# Fitting an antibody to the N-terminal domain of RimO

Let us begin with a lysine. It sits in a loop of our target, where the starting antibody meets it with aromatic rings and also crowds it with arginines that share its positive charge. The target is the MTTase N-terminal domain of the ribosomal protein uS12 methylthiotransferase RimO, from Prochlorococcus marinus.

The target sequence: SKVAFSHVGCEKNLVDTEHMQGLLDKEGYEVDSNINDANVVVVNTCSFIETAREESIRKILEYTNQGKEVIVAGCMAQHFKDELIREIPEIKGLVGTGDYQKIAKVLDRVEQ

The starting antibody Fv: VH: EVKLHQSGAELVNPGASVKISCKAPGYTFNSPYVEWVKQRPGHGLEWIGEIITVRGKTNYNEKFKDKATFTADTSSNTAYMQLSSLTSDDSAVYYCAKLRTPYWGQGTTVTVSS VL: DIELTQSPSSMYASLGERVTITCKASQDIDYWVNWFQQKPGKSPKTLIYHASLLKDGVPSRFSGSGSGQDYSLIISSLEFEDMGIYYCLQLYSRPNTFGGGTKLELK

Folding the sequences together gives this model.
Amino acid sequence: SKVAFSHVGCEKNLVDTEHMQGLLDKEGYEVDSNINDANVVVVNTCSFIETAREESIRKILEYTNQGKEVIVAGCMAQHFKDELIREIPEIKGLVGTGDYQKIAKVLDRVEQ
Amino acid sequence: EVKLHQSGAELVNPGASVKISCKAPGYTFNSPYVEWVKQRPGHGLEWIGEIITVRGKTNYNEKFKDKATFTADTSSNTAYMQLSSLTSDDSAVYYCAKLRTPYWGQGTTVTVSS
Amino acid sequence: DIELTQSPSSMYASLGERVTITCKASQDIDYWVNWFQQKPGKSPKTLIYHASLLKDGVPSRFSGSGSGQDYSLIISSLEFEDMGIYYCLQLYSRPNTFGGGTKLELK
């Protein structure tokens, strides 16, 4: 299965993204950087400032409006879960900053 | 308020097919899933499956994969469920829903005559 | 498939009473549970989504709590209009599944 990654508001999360991509690759997922070709998008978020959170919400909404199944990872998934779900109830999964090793399990559940 | 509007009750013969519609009146951008649920007295509620209307992608409960077929017409904001080879076990109230948003349709009663 | 076991299957309660209905999942469902009410001949009405979030327009006497496998719906002070059947629903993994329902009747 093809999985795309998207980053919002934070270049510093590339290491976490590479970690998650490595875990998914070991499980046989095609970690594809082209969002247009993937059904599932993992949005790695960074919530250091309010404008980054607003941009993250707008980007996630854009993906769901395209029919993508979205997993939200990173700081927003860790610290702003209720806000995310209230604003975007169609989110299919959440992976907090302490839980990146669980990305394959979450993706298996979403893909099922 | 936005509501899911379903087609009316159906009285059908065994072995026939029926097609139930589910319309979301007005404009929606960010709610792509339409899900279908069966309710019978004594059998509770059963999730039949879902369609991602923008992409036409379907996910069926294995129990219903040979019974139900989902389609969608995005130009009219209408989803459809066709039930085939009807038997008395298919007599039920069927709901369309957006379970995550959430919204429920008003239900469509299907009665398969004996 | 994830089984949801609701308790009790039916109950009687008095106006103003605090009512608690439970939903136990056969595995961890990580807060992906909704609660809805259904009255005879009517469509379902969602009360709580994602374990604890109150749907707009639902009275604040309704609340949800829980984690892991164990979730509860709470009505802090029962009103006449709260009679009906209450269901939990998991949205954690496909196929989505429902609890067996709890019929709530006035004493």

Our lysine is Lys92. Target residues carry no prefix, while H: and L: mark the antibody's heavy and light chains, each numbered sequentially. Every variant is built on the best design so far, the incumbent, and compared with it. All structures, and all gains, losses and ties, are computed estimates rather than measurements.

## Variant 1

With H:p.Leu99Gly + L:p.Arg94Tyr, the modelled interaction gets stronger. In CDR-L3, L:Arg94 forms a salt bridge with Glu69 but lies close to Lys92. Tyrosine instead hydrogen bonds to that lysine and rests against Val110, Glu111 and Gln112, while H:Lys57 takes over the bridge to Glu69.

Relief of charge repulsion is a plausible explanation. However, the new glycine in CDR-H3, though it only grazes Glu90, could also help by letting its loop settle differently. We carry both substitutions forward.

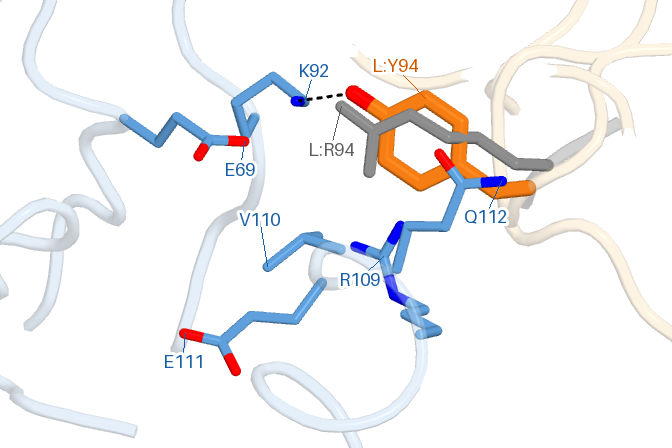
L:p.Arg94Tyr near Glu69, Lys92 and Gln112, with the old side chain gray, the new one orange and target residues blue. Each close-up shows one of several predicted models, with close polar atoms joined by dashes; the text follows the consensus of the predictions, so the two can differ.

## Variant 2

H:p.Lys57Arg + H:p.Pro102Ile comes out behind in the prediction. Arginine in CDR-H2 preserves the Glu69 salt bridge and reaches Asn39, and isoleucine in CDR-H3 finds Pro89. Meanwhile H:Thr101 leaves Pro89, L:Ser93 leaves Arg109, and H:Glu50 pairs with Lys92 but approaches the like-charged Glu69. These mixed changes point to no single culprit.

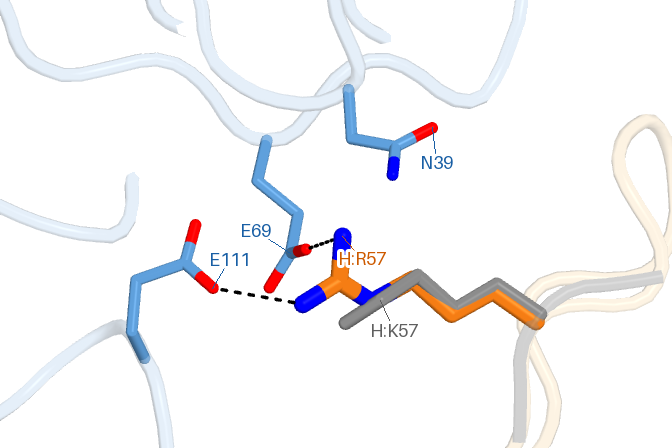
H:p.Lys57Arg beside Asn39, Glu69 and Glu111.

## Variant 3

H:p.Tyr33Leu + H:p.Ile52Thr + H:p.Lys57Arg is a far poorer predicted binder, with no reliable placement on the target. In the incumbent, H:Tyr33 lies against Glu90, H:Ile52 covers Gly67 and Glu69, and H:Lys57 pairs with Glu69. Removing a ring and shrinking a hydrophobic side chain may undermine this patch.

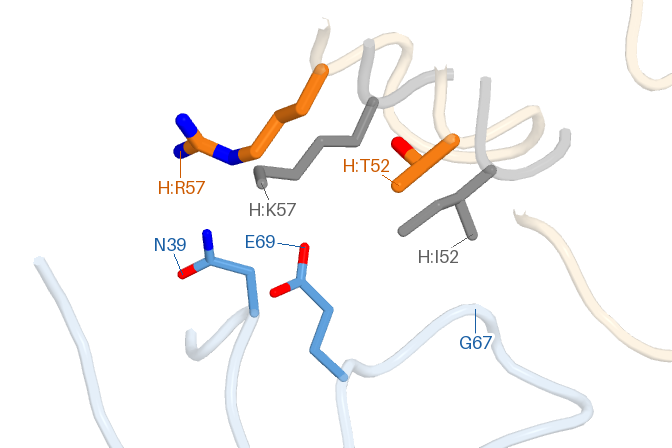
H:p.Lys57Arg and H:p.Ile52Thr with Asn39, Gly67 and Glu69.

## Variant 4

For H:p.Phe29Ser + H:p.Lys57Arg, the modelled interaction gets much weaker. This time the arginine finds no lasting partner, so the Glu69 bridge disappears, and CDR-L3 loses packing against Arg109 and Val110. Neither H:Phe29 nor its replacement steadily touches the target. A phenylalanine here commonly supports CDR-H1 from within, so its removal may act indirectly.

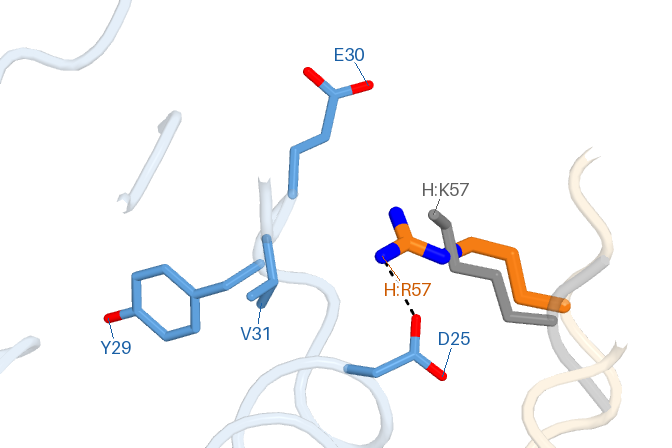
H:p.Lys57Arg near the target's Asp25, Tyr29 and Glu30, with the old binder superimposed on the new pose.

## Variant 5

H:p.Tyr33Leu + H:p.Lys57Arg + L:p.Ser93Thr falls far behind in the prediction. Leucine gives up the tyrosine's contact with Glu90, and arginine trades the Glu69 bridge for a hydrogen bond to Asn39. The threonine bonds to Gln112, where serine leans on Arg109. The heavy-chain losses look the likelier cause, though nothing isolates them.

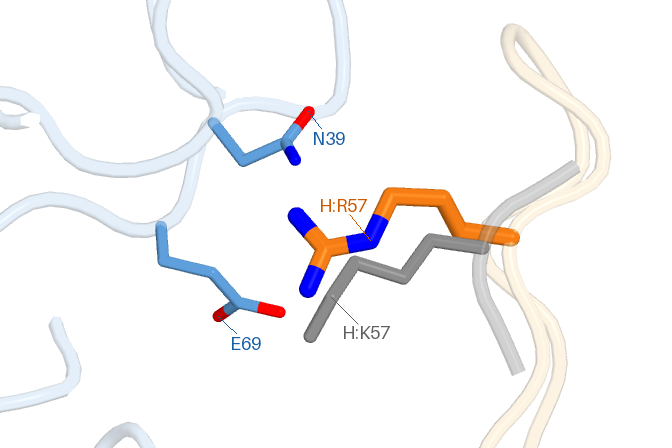
H:p.Lys57Arg with Asn39 and Glu69.

## Variant 6

Combining H:p.Pro32Arg + H:p.Arg55Glu + L:p.Ser93Glu gives a much poorer predicted binder. Its pose is uncertain, so we reason from the incumbent. There H:Arg55 hydrogen bonds to Asn39 and lies along Gly67 and Lys68. Glutamate might suit that lysine's charge, but lacks arginine's reach and hydrogen-bond donors. Replacing the rigid CDR-H1 proline, or the serine beside Arg109, may also contribute.

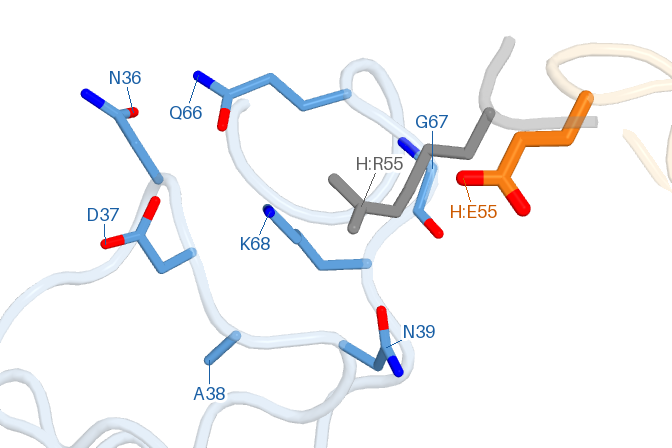
H:p.Arg55Glu near Asn39, Gly67 and Lys68.

## Variant 7

With H:p.Asn59Thr + H:p.Arg100Ile + L:p.His50Phe, the modelled interaction weakens sharply, and no dependable complex emerges. In the incumbent, H:Asn59 touches Gln112, L:His50 touches Ile85, and H:Arg100 stretches across Glu90 and Lys92. Despite its charge, arginine may suit this polar loop better than a short, branched hydrocarbon does.

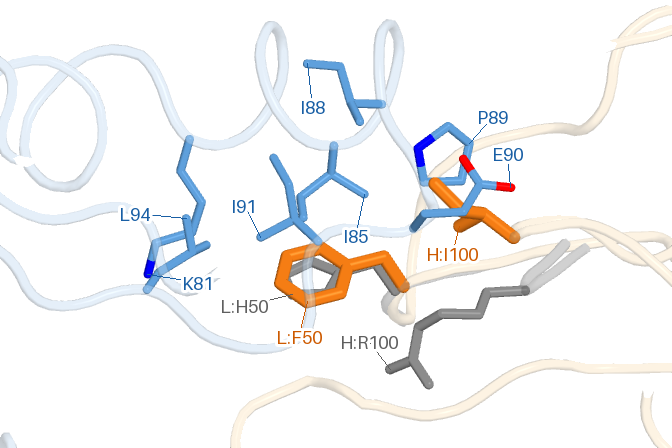
H:p.Arg100Ile and L:p.His50Phe near Ile85, Pro89 and Glu90, overlaid on the incumbent's pose.

## Variant 8

The prediction puts H:p.Phe29Ser + H:p.Ile52Thr far behind, without a trustworthy structure. Both substitutions make a hydrophobic residue smaller and more polar, perhaps loosening CDR-H1 and the cover over Gly67 and Glu69. We have seen each in an earlier unfavorable combination, but neither alone.

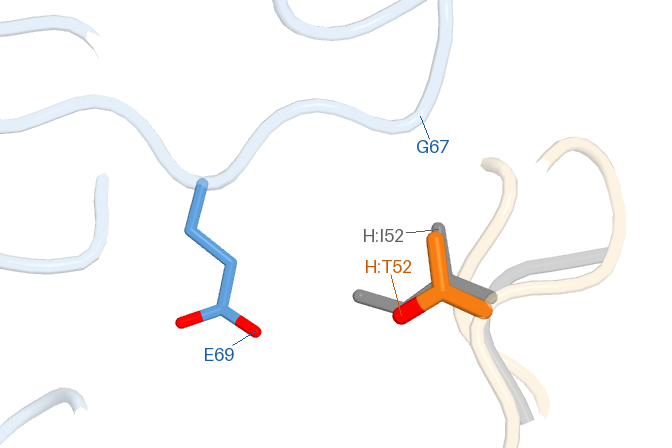
H:p.Ile52Thr beside Gly67 and Glu69.

## Variant 9

H:p.Ser31Thr + L:p.Ser52His + L:p.Tyr94Trp is a better predicted binder. In CDR-L2, histidine reaches Asp82 and hydrogen bonds to it, where the shorter serine has no stable contact. Tryptophan replaces the tyrosine's hydrogen bond to Lys92 with packing, and makes a backbone hydrogen bond to Gln112. A broad ring can suit the long hydrocarbon stem of a lysine.

H:Thr31 keeps the bond to Glu90, and H:Tyr33 gains one to the Lys68 backbone. Together, the gains apparently outweigh losses that include the H:Lys57 salt bridge. This becomes our incumbent.

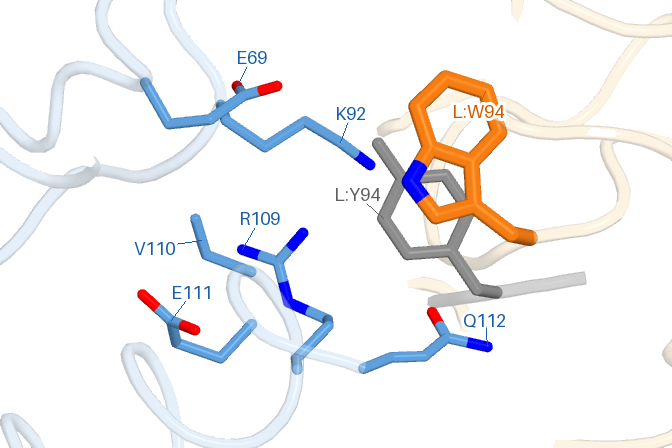
L:p.Tyr94Trp among Glu69, Lys92 and Gln112.

## Variant 10

After H:p.Arg55Thr + L:p.Leu53Arg, the modelled interaction is much weaker and its geometry unresolved. Threonine is probably too short to reproduce the arginine's bonds to Asn39 and the Gly67 backbone. L:Leu53 sits against Asp82 and Ile85, where arginine could complement the acid yet spoil the hydrophobic fit.

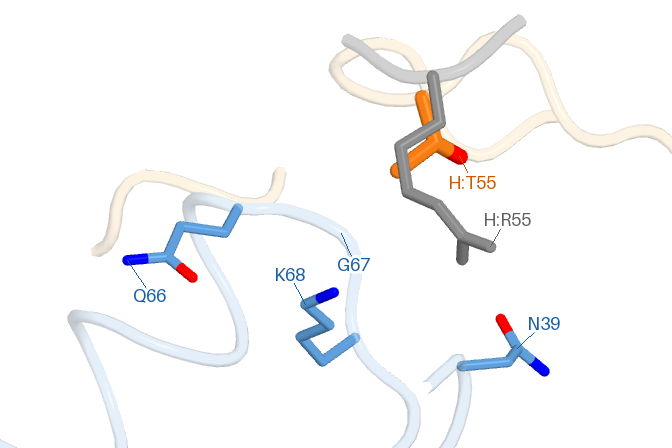
H:p.Arg55Thr near Asn39, Gln66 and Gly67, overlaid on the incumbent's pose.

## Variant 11

H:p.Arg55Lys + L:p.Tyr49Phe comes out about level in the prediction. Lysine still bonds to Asn39 and touches Gly67, although it loses the backbone bond and sits near the positive Lys68. In the light-chain framework, phenylalanine retains Ile85 and Arg86 while releasing Pro89. These conservative substitutions seem to preserve the essential chemistry, but neither is carried forward.

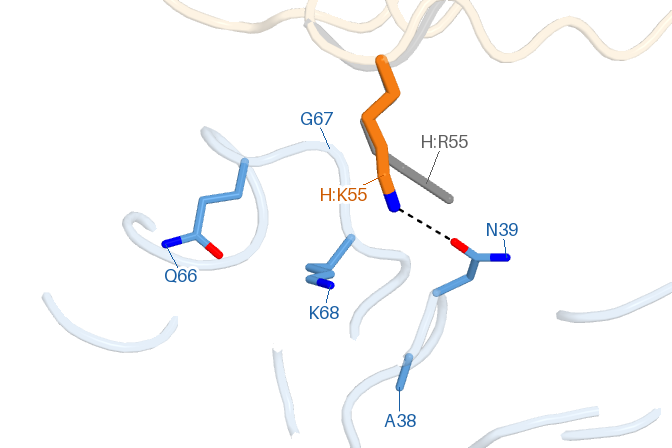
H:p.Arg55Lys with Asn39, Gly67 and Lys68.

## Variant 12

H:p.Glu50Arg + L:p.Tyr92Glu + L:p.Ser93Glu makes a poorer predicted binder. Yet salt bridges appear, from H:Arg50 to Glu69 and from L:Glu92 to Arg109, which L:Glu93 also touches. What might offset them? H:Arg50 swaps repulsion with Glu69 for repulsion with Lys92, and H:Arg100 loses the bridge it makes to Glu69 in the incumbent. Charged groups also pay a price for leaving water, which pairing may not recover.

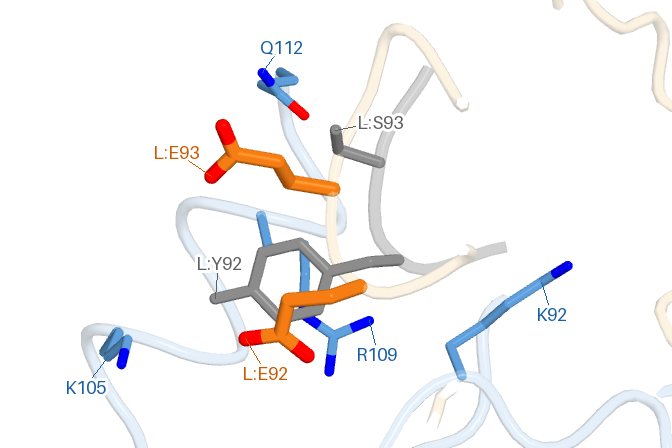
L:p.Tyr92Glu and L:p.Ser93Glu near Lys92, Arg109 and Gln112.

## Variant 13

With H:p.Ile52Tyr + L:p.Tyr92His, the design lands far behind in the prediction and cannot be placed with confidence. H:Ile52 rests on Gly67, essentially against the target's backbone, so tyrosine may be too bulky. Histidine, for its part, would offer Arg109 a smaller ring.

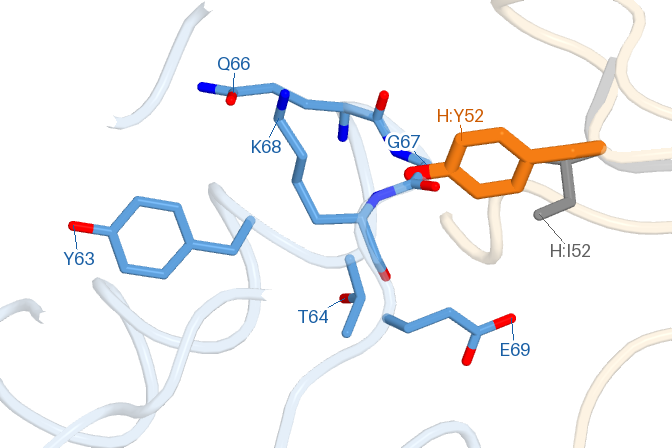
H:p.Ile52Tyr near Gly67, Lys68 and Glu69, overlaid on the incumbent's pose.

## Variant 14

H:p.Val54Leu + L:p.Trp32Tyr + L:p.Tyr92Gln greatly weakens the modelled interaction, leaving no convincing arrangement. In CDR-L1, the incumbent's L:Trp32 spans Ile85, Ile91, Lys92 and Gly93, a surface tyrosine may not cover. The other substitutions alter residues touching Gln66 and Arg109, so the cause could be shared.

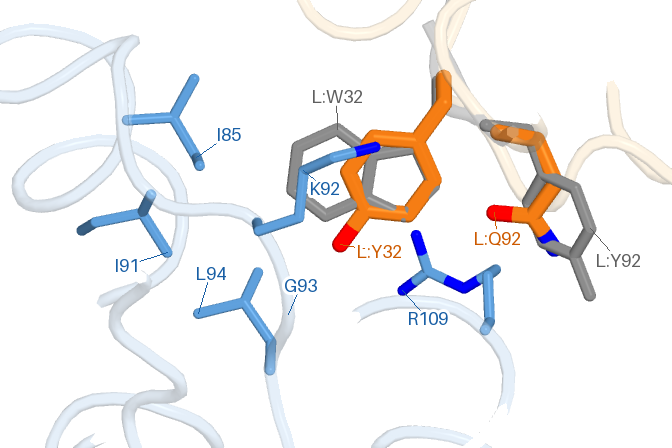
L:p.Trp32Tyr and L:p.Tyr92Gln near Ile85, Lys92 and Arg109, overlaid on the incumbent's pose.

## Variant 15

From H:p.Asn30Leu + H:p.Ile52Tyr + L:p.Tyr92Asp we get a far poorer predicted binder, its pose unsettled. H:Asn30 only brushes Asn65. As in variant 13, crowding at Gly67 and loss of the tyrosine beside Arg109 are possible causes that we cannot separate.

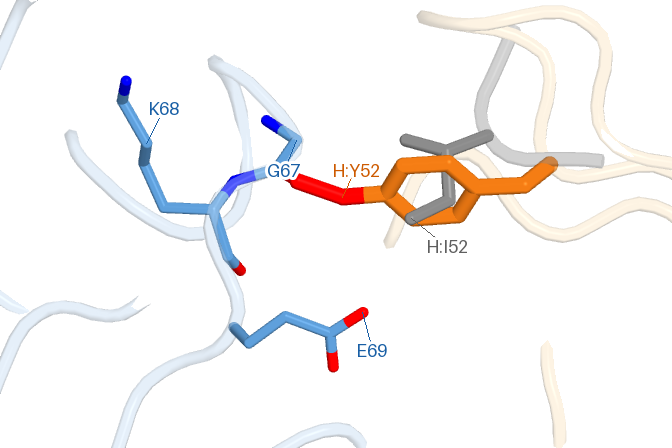
H:p.Ile52Tyr with Gly67, Lys68 and Glu69.

## Variant 16

H:p.Tyr33Asp + H:p.Pro102His + L:p.Trp32Gln comes out far behind in the prediction, with no credible docking. The proline hardly meets Pro89, but the rings of H:Tyr33 and L:Trp32 make broad contacts that smaller polar groups probably cannot replace. Aspartate would also bring negative charge toward Glu90.

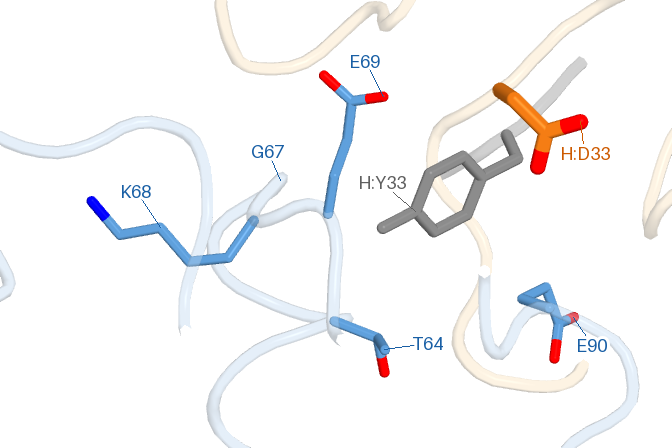
H:p.Tyr33Asp among Thr64, Lys68, Glu69 and Glu90.

## Variant 17

H:p.Thr31Ser + H:p.Pro102Ile + L:p.Ser93Thr comes out ahead in the prediction. The restored serine both bonds to Glu90 and nestles against it. Isoleucine turns a glancing contact with Pro89 into hydrophobic packing. L:Thr93 leans on Arg109 and bonds to Gln112, where serine scarcely reaches the target. Elsewhere H:Glu50 pairs with Lys92, while H:Arg100 loses its Glu69 bridge.

We have met this isoleucine and threonine in variants 2 and 5, each alongside H:p.Lys57Arg, so a losing combination need not rule out its members. All three substitutions are kept.

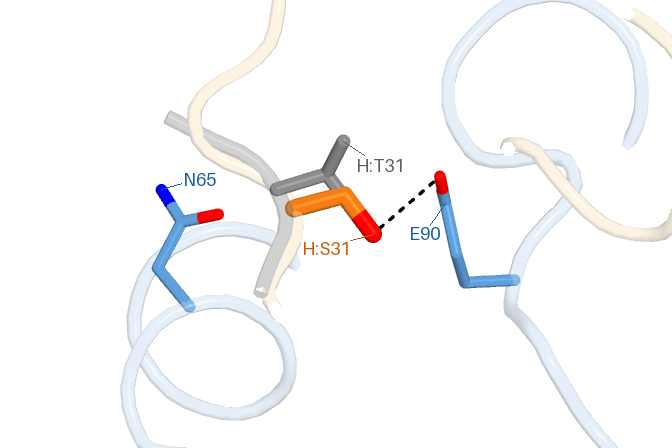
H:p.Thr31Ser beside Asn65 and Glu90.

## Variant 18

With H:p.Asn30His + L:p.His50Met, the modelled interaction gets much weaker, and the placement is unreliable. The asparagine's faint contact with Asn65 explains little. L:His50 lies against Ile85, and its replacement in variant 7 also accompanies a large drop, so its compact, polar ring may matter.

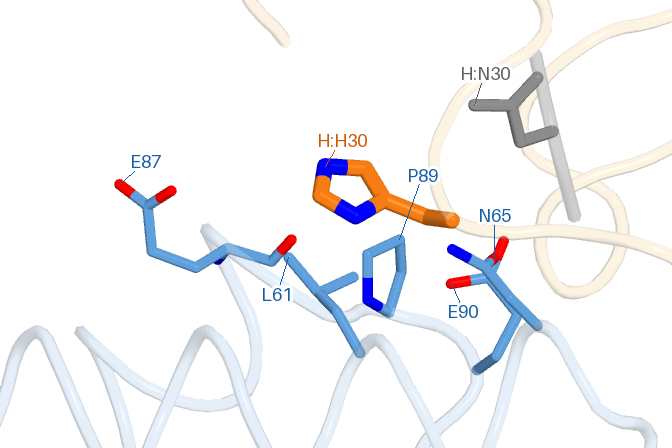
H:p.Asn30His near Asn65 and Glu90, overlaid on the incumbent's pose.

## What this target wants

Variant 17 is our overall best, and a far better predicted binder than the start. Its net substitutions are H:p.Leu99Gly + H:p.Pro102Ile + L:p.Ser52His + L:p.Ser93Thr + L:p.Arg94Trp, and its interface is modelled with confidence.

The final design: VH: EVKLHQSGAELVNPGASVKISCKAPGYTFNSPYVEWVKQRPGHGLEWIGEIITVRGKTNYNEKFKDKATFTADTSSNTAYMQLSSLTSDDSAVYYCAKGRTIYWGQGTTVTVSS VL: DIELTQSPSSMYASLGERVTITCKASQDIDYWVNWFQQKPGKSPKTLIYHAHLLKDGVPSRFSGSGSGQDYSLIISSLEFEDMGIYYCLQLYTWPNTFGGGTKLELK

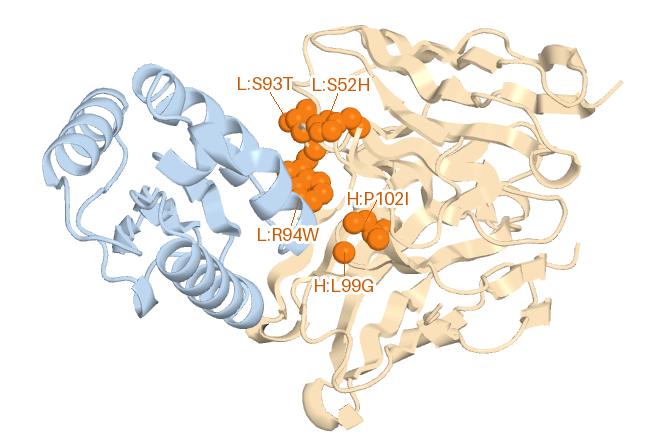
The whole final complex, with the target pale blue, the binder pale orange and side chains that differ from the start as orange spheres.

Because substitutions always arrive in groups, our lessons about single positions remain inferences. Around Lys92, the predictions favor aromatic surfaces from H:Tyr33 and L:Trp32, with an acidic partner in H:Glu50. Toward Arg109 and Gln112, they favor the rings of L:Tyr92 and L:Trp94, with the small, polar L:Thr93 between them.

Along the helix bearing Asp82 and Ile85, the preferred design offers packing from L:Tyr49, L:His50 and L:Leu53, plus a hydrogen bond from L:His52. In the loop beyond, Pro89 meets the hydrophobic H:Ile102, and Glu90 meets H:Arg100 and the small hydroxyl of H:Ser31. Near Gly67 and Asn39, the predictions favor a compact hydrophobe, H:Ile52, and a long, positive hydrogen-bond donor, H:Arg55, with H:Lys57 rather than arginine facing Glu69.

They disfavor stripping away the central rings, resizing H:Ile52, shortening H:Arg55 to threonine or reversing its charge, and bringing more positive charge up to Lys92, even when a salt bridge comes with it.